Researcher: This site on a Caballeronia glutaredoxin family protein mixes aliphatic side chains and exposed backbone with a few charged residues. How can an antibody Fv cover the greasy parts while satisfying the polar groups among them?

The target is: MSQSPGAPFILYGRAWCHLCEDMRAELEPIAEQFGRAILWIDIDEDPALEARYDERVPVLMLAGVELCQYRLDANAVRAALDQG

The starting Fv is: VH: DVQLQESGPSLVKPSQTLSLTCSVTGDSVSRGDWSWIRKFPGNRLEYMGYVLGRRLITYNPSLKSRISITRDTSKNQYYLDLNSVTTEDTATYYCANRNMEYWGQGTLVTVSA VL: DIVLTQSPATLSVTPGNSVSLSCRASQSVHSLLHWYQQKSHESPRLLIKFASQSLSGIPSRFSGSGSGTDFTLSINSVETEDFGMYFCQQGLDWPFTFGGGTKLEIK

Backbone model:
């Protein structure tokens, strides 16, 4: 049976951001487990995103819902994905 | 294949609650994401809300606290309740999975005295 | 809310010719832009997801392009079954929003 991928995780971050790199690295195995892609968005490439997220990065979104910021909350991520 | 079908009243009086059912076959409402969308006269589409995974429910702020989306896994159905309707809620209502690949056929609901 | 502006509102075309439909976002939606077709008396049908990824079963004459704020749905060699409404939808920021639509009609 063909499977459509669900909405990607959206990870707002910026270059040279250790917290952003850490969150991405911790998210990757969970995203792989649930078959979800991770869309990395560098907020410095878009003035509107920079204004919105500036000091808040990293921010993790799934389907319009903010799951966590600064550090990965694995429980919140898994609860949002419940069964896939 | 996944199939969705809306059911409910076609006419609702102002101030009443509009209640619709989406019946799903070919997949389980207990997993994935399930949405309600409406199309107003004049071809304006509005994403009303959805349920994500087991517990997360997200509603369009334009509907404030008037909207409720719930599920019944034993019947494999999910529901829309829209409270305190006005004539501006007249629209065709669709259920769809969140990936928006499968849609119901739509049901026109008219709000009129 | 992110506003999607579709143009033109109506596009008249002779079958066999090719057309392009435009969707412009009020702020970047990166690649999270989807295209739907809705024919008379039918439900919307997802054609293109994530700007350029065609769904299984969609004729190859449909293709999507663009990123950021400017997106295009292209239909090469329009067929009579293609006439109807076309909507874009952004999936980046909640509430997810739709464009006002482009009506594709026979010339």
């Amino acid at each position: 049976m063909s499977q459509s991928p669900g909405a990607p995780f959206i990870l707002y971050g910026r270059a040279w951001c250790h917290l952003c790199e850490d969150m991405r690295a911790e998210l990757e195995p969970i995203a792989e487990q649930f078959g979800r892609a991770i869309l990395w968005i560098d907020i410095d490439e878009d003035p509107a995103l920079e204004a919105r997220y500036d000091e808040r990065v990293p921010v993790l979104m799934l389907a319009g819902v903010e799951l966590c910021q600064y550090r990965l909350d694995a429980n919140a991520v898994r609860a949002a994905l419940d069964q896939g | 294949d996944v199939q969705l079908q809306e059911s409910g009243p076609s006419l609702v009086k102002p101030s009443q609650t509009l209640s619709l059912t989406c019946s799903v076959t070919g997949d389980s409402v207990s997993r994935g994401d399930w949405s309600w969308i409406r199309k107003f006269p004049g071809n304006r589409l509005e994403y009303m809300g959805y349920v994500l995974g087991r517990r997360l429910i997200t509603y369009n702020p334009s509907l404030k606290s008037r909207i409720s989306i719930t599920r019944d896994t034993s019947k494999n159905q999910y529901y829309l309740d829209l409270n305190s309707v006005t004539t501006e809620d007249t629209a065709t209502y669709y259920c769809a999975n969140r990936n928006m690949e499968y849609w119901g056929q739509g049901t026109l609901v008219t709000v009129s005295a | 809310d992110i506003v999607l502006t579709q143009s033109p509102a109506t596009l008249s075309v002779t079958p066999g010719n090719s057309v392009s439909l435009s969707c412009r976002a009020s702020q970047s939606v990166h690649s999270l832009l989807h295209w739907y077709q809705q024919k008379s008396h039918e439900s919307p049908r997802l054609l293109i997801k994530f700007a350029s990824q065609s769904l299984s079963g969609i004729p190859s004459r449909f293709s999507g392009s663009g990123s950021g704020t400017d997106f295009t749905l292209s239909i090469n060699s329009v067929e009579t079954e293609d006439f109807g409404m076309y909507f874009c939808q952004q999936g980046l920021d909640w509430p997810f929003t739709f464009g006002g639509g482009t009506k594709l009609e026979i010339k």

Modeller: The structures and effects here all come from computation, with nothing measured at the bench. H: and L: mark the binder's heavy and light chains, and target residues have no prefix. Numbering is sequential along each chain, with no antibody scheme applied. Each mutant is built on, and compared with, the best so far, called the working design.

Researcher: Is a mutant with D to E at position H:33 and R to L at position H:98 likely to gain or lose affinity?

Modeller: A large gain is predicted, and it becomes the working design. H:D33 only grazes R36, while H:R98 puts a like charge near it. The longer H:E33 forms a salt bridge with R36, lies against G6 and hydrogen-bonds to the A7 backbone, and H:L98 rests on A63. The pose shifts, adding light-chain hydrogen bonds to D46 and G64. Trading repulsion for attraction probably helps, but neither substitution can be credited alone.

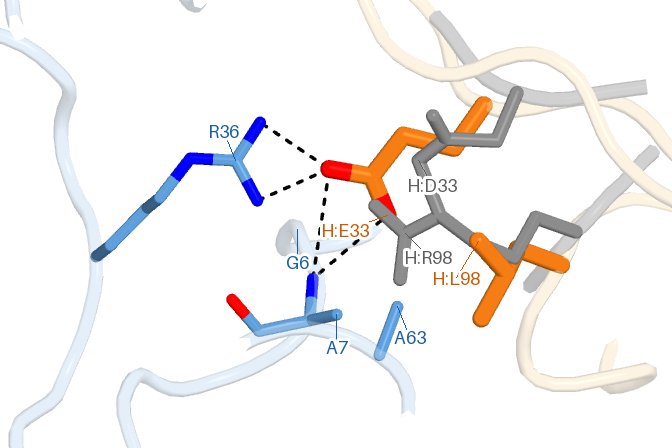
D to E at H:33 and R to L at H:98 near G6, A7, R36 and A63, with old side chains gray, new ones orange and target residues blue. The close-ups each come from a single predicted structure, whose polar contacts are dashed; the description keeps to bonds found in a majority of the models.

Researcher: Would switching to the mutant with L to Y at position H:52 improve our hit?

Modeller: No, a large setback is predicted. H:L52 sits against L62. Tyrosine also reaches A80, but the binder moves, losing the hydrogen bond from H:E33 to A7 and the contact of H:L98 with A63. The ring may be too bulky here.

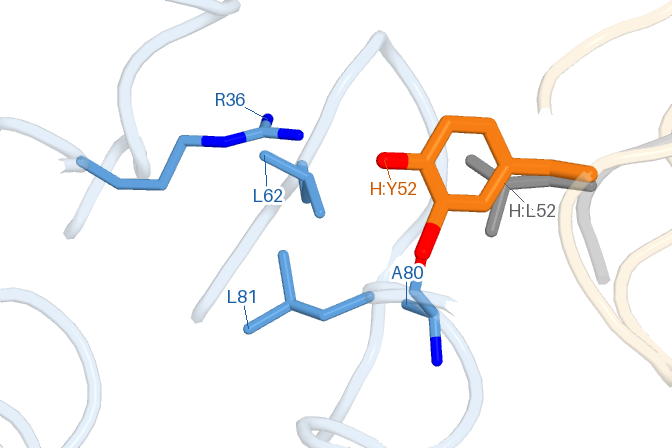
L to Y at H:52 near R36, L62, A80 and L81, with the old binder laid onto the new pose.

Researcher: If we introduce L to F at position L:32, should we expect improvement?

Modeller: No, expect no meaningful change, so leucine stays. It contacts I10, and phenylalanine extends that to L39 and I41, while H:R54 loses touch with Q83. This hydrophobic patch seems to accept a larger group without rewarding it.

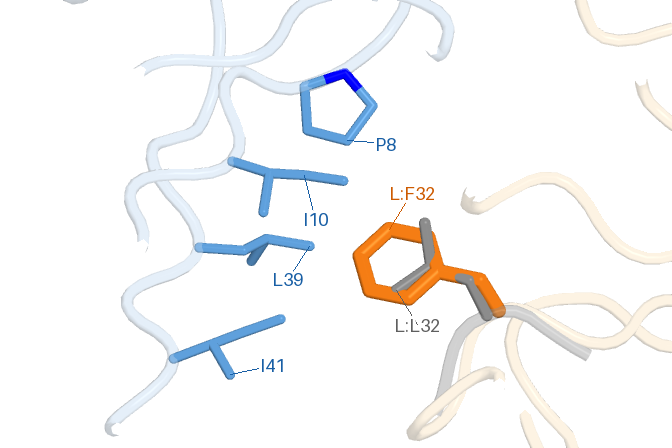
L to F at L:32 near P8, I10, L39 and I41.

Researcher: Is Y to D at position H:50 likely to raise or lower affinity?

Modeller: Predicted affinity falls sharply. H:Y50 leans on A63 and hydrogen-bonds to its backbone. The aspartate mutant cannot be placed reliably, so its contacts are unknown, but a short, charged group is plausibly a poor cover for alanine.

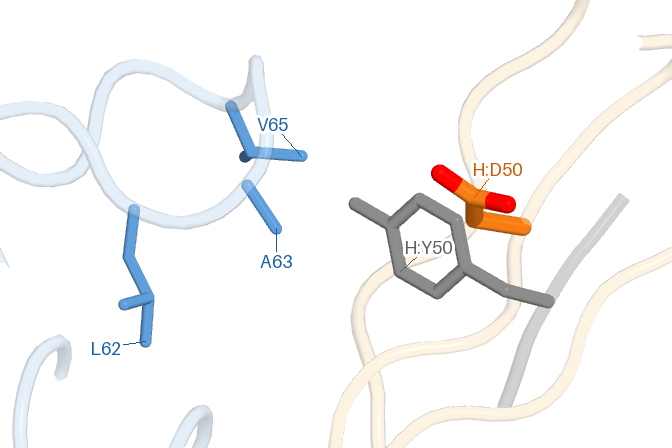
Y to D at H:50 near L62, A63 and V65.

Researcher: Would E to S at position H:101 give us a better hit?

Modeller: No, it is a predicted setback. Glutamate only brushes P5, and serine makes no lasting contact. Elsewhere, H:L98 leaves A63, H:R54 leaves Q83, and L:W94 loses its backbone hydrogen bond with G64, suggesting an indirect effect.

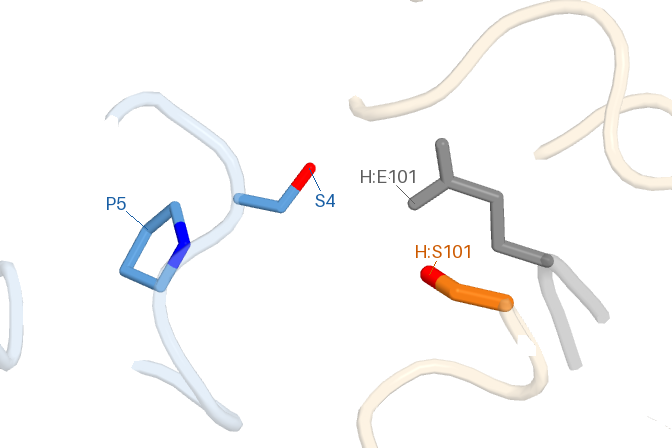
E to S at H:101 near S4 and P5.

Researcher: With E to R at position H:33 and L to I at position L:92, should the binder improve?

Modeller: No, expect a steep decline. H:E33 engages G6, A7 and R36, whereas L:L92 merely skims Y12, M61 and G64. No dependable pose emerges for the mutant. Arginine facing R36 could bring back repulsion, though the substitutions cannot be separated.

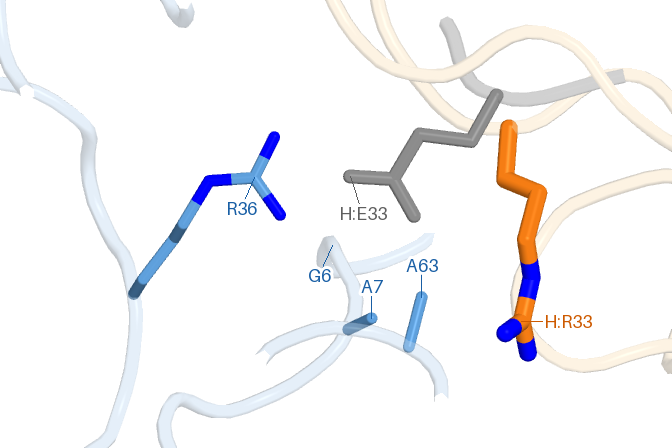
E to R at H:33 near G6, A7, R36 and A63, with the mutant laid onto the earlier design's pose.

Researcher: How is affinity likely to respond to Y to F at position H:50 with D to S at position L:93?

Modeller: A large loss is predicted. Phenylalanine still meets A63 but lacks the hydroxyl that bonds to its backbone. Serine gives up the salt bridge between L:D93 and R52, and the pose shifts. Either missing polar interaction could matter, or both.

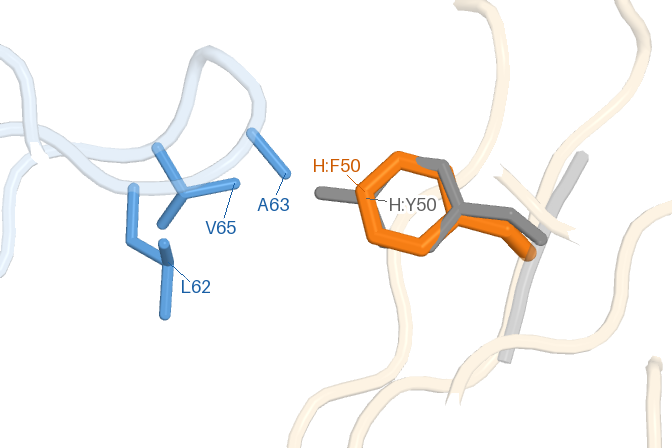
Y to F at H:50 near L62, A63 and V65.

Researcher: Would W to L at position L:94 improve on the working design?

Modeller: No, the prediction is a step backward. L:W94 covers G64 and V65 and shares a backbone-to-backbone hydrogen bond with G64. Leucine retains only the packing against G64, and hydrogen bonds to A7 and D46 disappear elsewhere. The broad indole may help hold its loop in place.

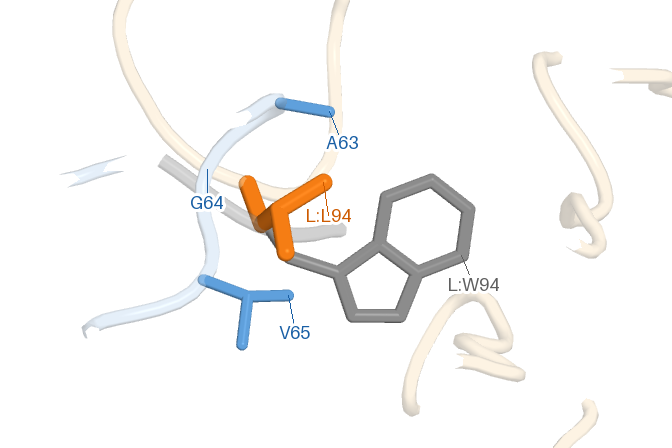
W to L at L:94 near A63, G64 and V65.

Researcher: Should we expect improvement from Y to R at position H:50?

Modeller: No, expect a large decline. Arginine preserves the hydrogen bond to the A63 backbone but not tyrosine's packing. The binder shifts, and H:E33 loses its bonds to A7 and R36. Apparently a hydrogen-bond donor alone cannot replace tyrosine.

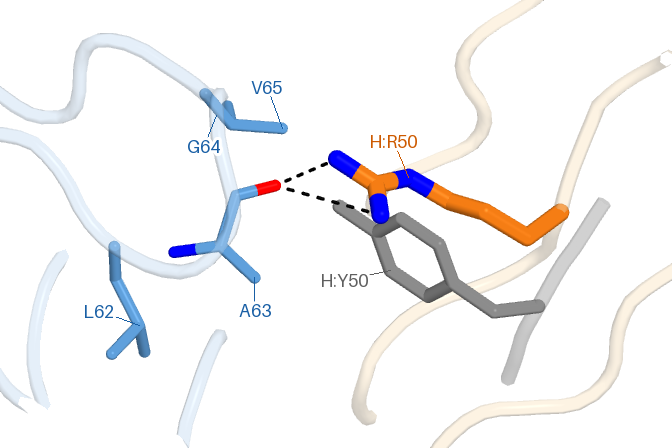
Y to R at H:50 near L62, A63, G64 and V65.

Researcher: Is a mutant with E to M at position H:33 and W to L at position L:94 likely to gain or lose affinity?

Modeller: It is predicted to lose a great deal. Its placement is too uncertain to assign contacts, but methionine cannot reproduce glutamate's salt bridge with R36. Since the L:94 substitution alone costs less, the change at H:33 probably adds to the damage.

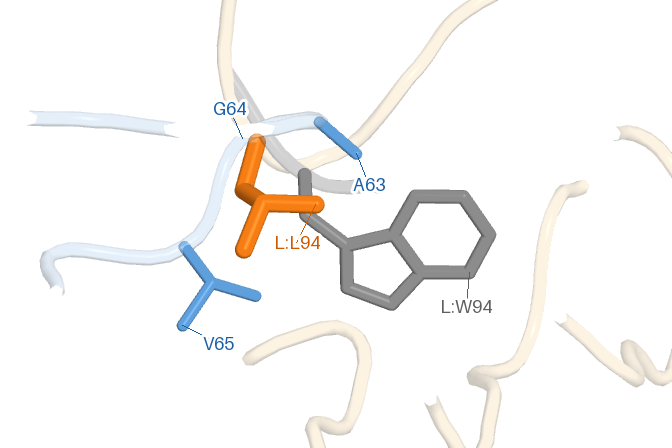
W to L at L:94 near A63, G64 and V65.

Researcher: Would adopting Y to A at position H:102 improve our hit?

Modeller: No, it is a computed setback. Neither residue touches the target consistently, so direct contacts do not explain it. The pose moves and interactions with A7, A63 and D46 drop away, so tyrosine may support the binder's own structure.

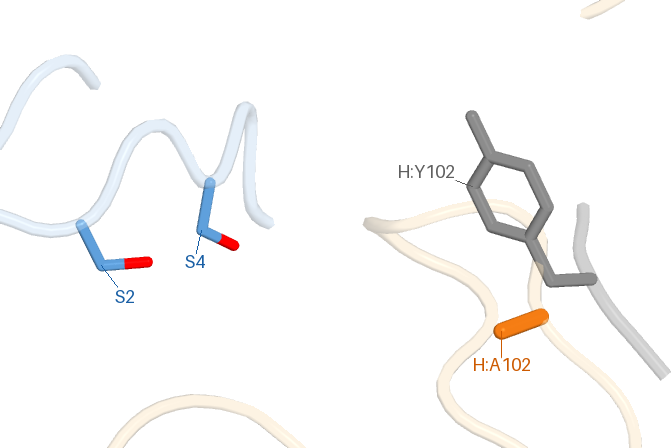
Y to A at H:102 near S2 and S4.

Researcher: If we introduce G to L at position H:26, should the binder improve?

Modeller: No, expect much the same, and glycine stays. It lies at the fringe, just reaching Q3, and leucine finds no regular partner. Light-chain contacts with L49 and V65 lapse without an evident cost.

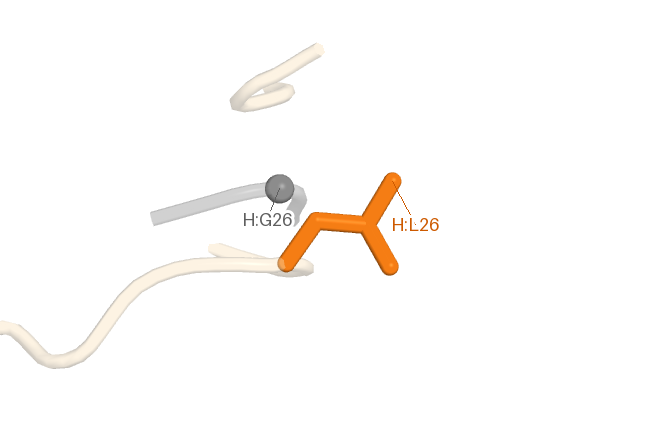
G to L at H:26, with no target residue close enough to draw.

Researcher: Are D to G at position H:27 and L to E at position H:56 together likely to raise or lower affinity?

Modeller: Modelled affinity drops greatly. H:D27 grazes Q3 and H:L56 grazes L62 and A80, while neither replacement holds a contact. The pose shifts, gaining contacts around A79 and A80 but losing hydrogen bonds to A7, D46 and G64. A charge beside nonpolar residues or a loop loosened by glycine could be responsible.

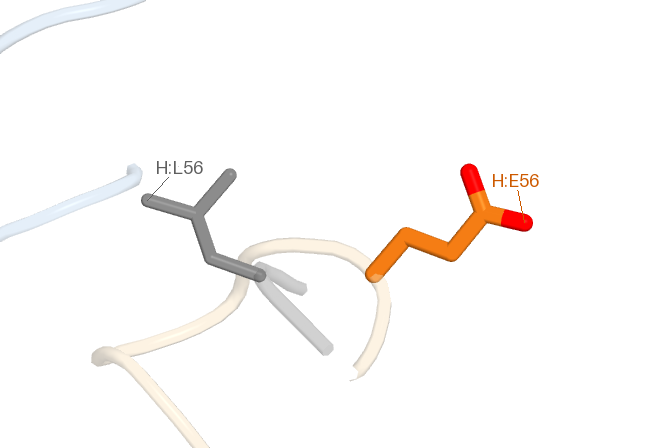
L to E at H:56, with the old binder laid onto the new pose and no target residue close enough to draw.

Researcher: Would switching to G to S at position H:53 improve our hit?

Modeller: Yes, an improvement is predicted, and this becomes the working design. Glycine has no stable contact, whereas serine hydrogen-bonds to the A80 backbone and nestles against L81. The H:L52 backbone gains a bond to Q83 and H:L56 settles on L62, although L:F50 leaves P8. A small hydroxyl-bearing residue seems suited to the backbone available at this helix end.

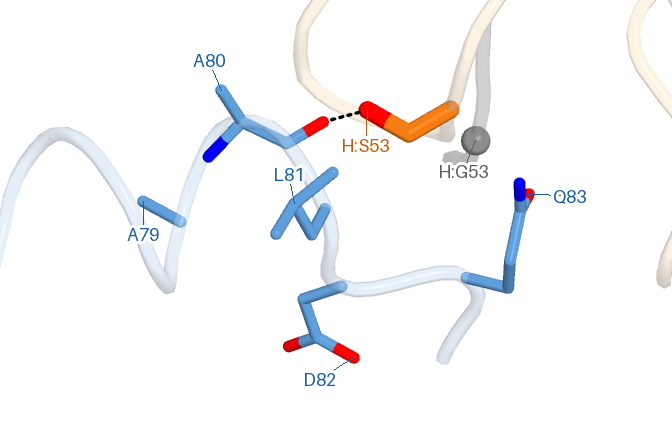
G to S at H:53 near A79, A80, L81, D82 and Q83.

Researcher: Should we expect improvement from S to R at position H:30 with L to Y at position H:52?

Modeller: No, expect a severe decline. Serine skims Q83, and arginine only skims Q83 and G84. H:Y52 keeps L62, adds A63 and A80, and hydrogen-bonds to R36, but its backbone bond to Q83 goes, as does the bond from H:E33 to A7. Tyrosine is the likelier cause, given its earlier effect alone.

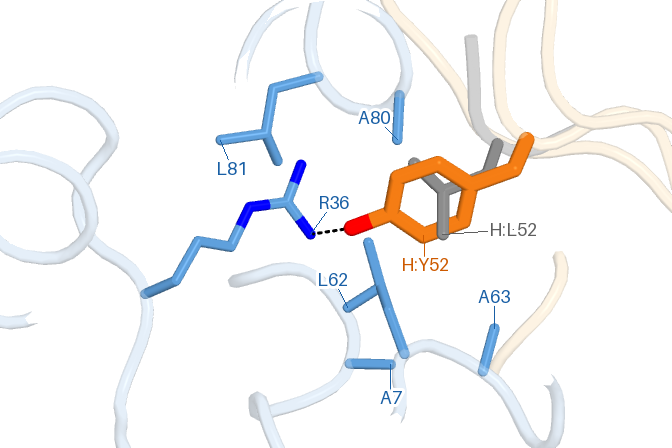
L to Y at H:52 near A7, R36, L62, A63, A80 and L81.

Researcher: Is L to Y at position H:52 with L to V at position L:32 likely to gain or lose affinity?

Modeller: A heavy loss is predicted. H:Y52 preserves leucine's interactions with L62 and Q83 and adds R36, A63 and L81, while the shorter L:V32 nearly loses hold of I10 and L39. Both may contribute. Every mutant with H:Y52 loses the bond from H:E33 to A7, suggesting that the ring disturbs that arrangement.

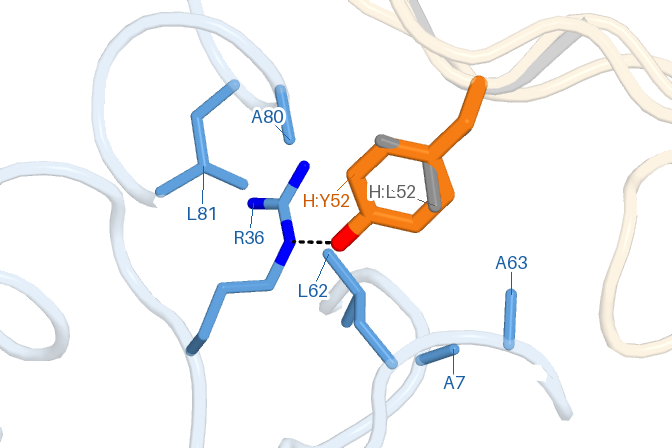
L to Y at H:52 near A7, R36, L62, A63, A80 and L81.

Researcher: Would S to T at position H:53 improve on the working design?

Modeller: No, it is predicted to be a lateral change, so serine stays. Threonine keeps the A80 hydrogen bond and L81 contact and also reaches Q83. However, H:R54, H:R55 and H:L56 lose their respective contacts with G84, A79 and L62, perhaps offsetting that gain.

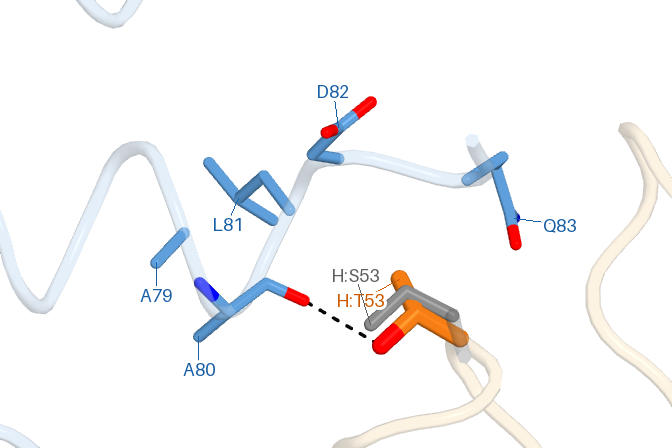
S to T at H:53 near A79, A80, L81, D82 and Q83.

Researcher: Which design comes out best overall?

Modeller: The one carrying D to E at position H:33, G to S at position H:53 and R to L at position H:98. It is predicted to be far better than the start, with a confidently modelled interface.

Its sequence is: VH: DVQLQESGPSLVKPSQTLSLTCSVTGDSVSRGEWSWIRKFPGNRLEYMGYVLSRRLITYNPSLKSRISITRDTSKNQYYLDLNSVTTEDTATYYCANLNMEYWGQGTLVTVSA VL: DIVLTQSPATLSVTPGNSVSLSCRASQSVHSLLHWYQQKSHESPRLLIKFASQSLSGIPSRFSGSGSGTDFTLSINSVETEDFGMYFCQQGLDWPFTFGGGTKLEIK

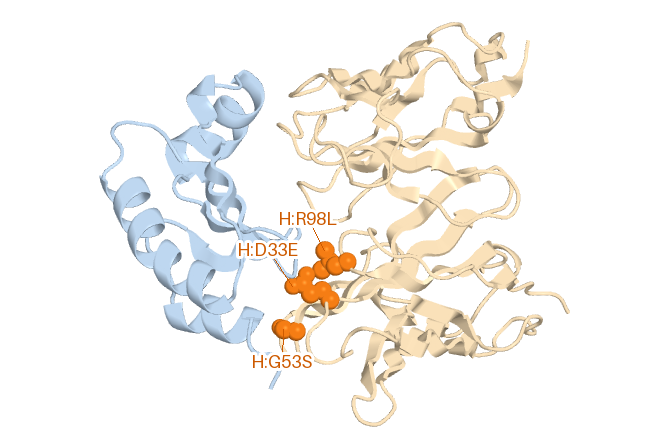
The whole final complex, with the target pale blue, the binder pale orange and side chains that differ from the start as orange spheres.

Researcher: What does this target want from a binder?

Modeller: The predictions favor hydrogen bonds to its backbone, surrounded by nonpolar packing. That means tyrosine at H:50 for A63, serine or threonine at H:53 for A80, and tryptophan at L:94 over G64 and V65. Around R36 they favor glutamate at H:33 together with leucine at H:98. Leucine suits H:52, and leucine or phenylalanine suits L:32. The best design also keeps L:D93 paired with R52 and H:L56 on nonpolar surface, though neither contribution is isolated.

They argue against positive charge near R36, charged residues at H:50, tyrosine at H:52, and trimming H:E101 or H:Y102, even though those hardly meet the target. Added contacts seem to help only when the existing hydrogen bonds and salt bridges survive.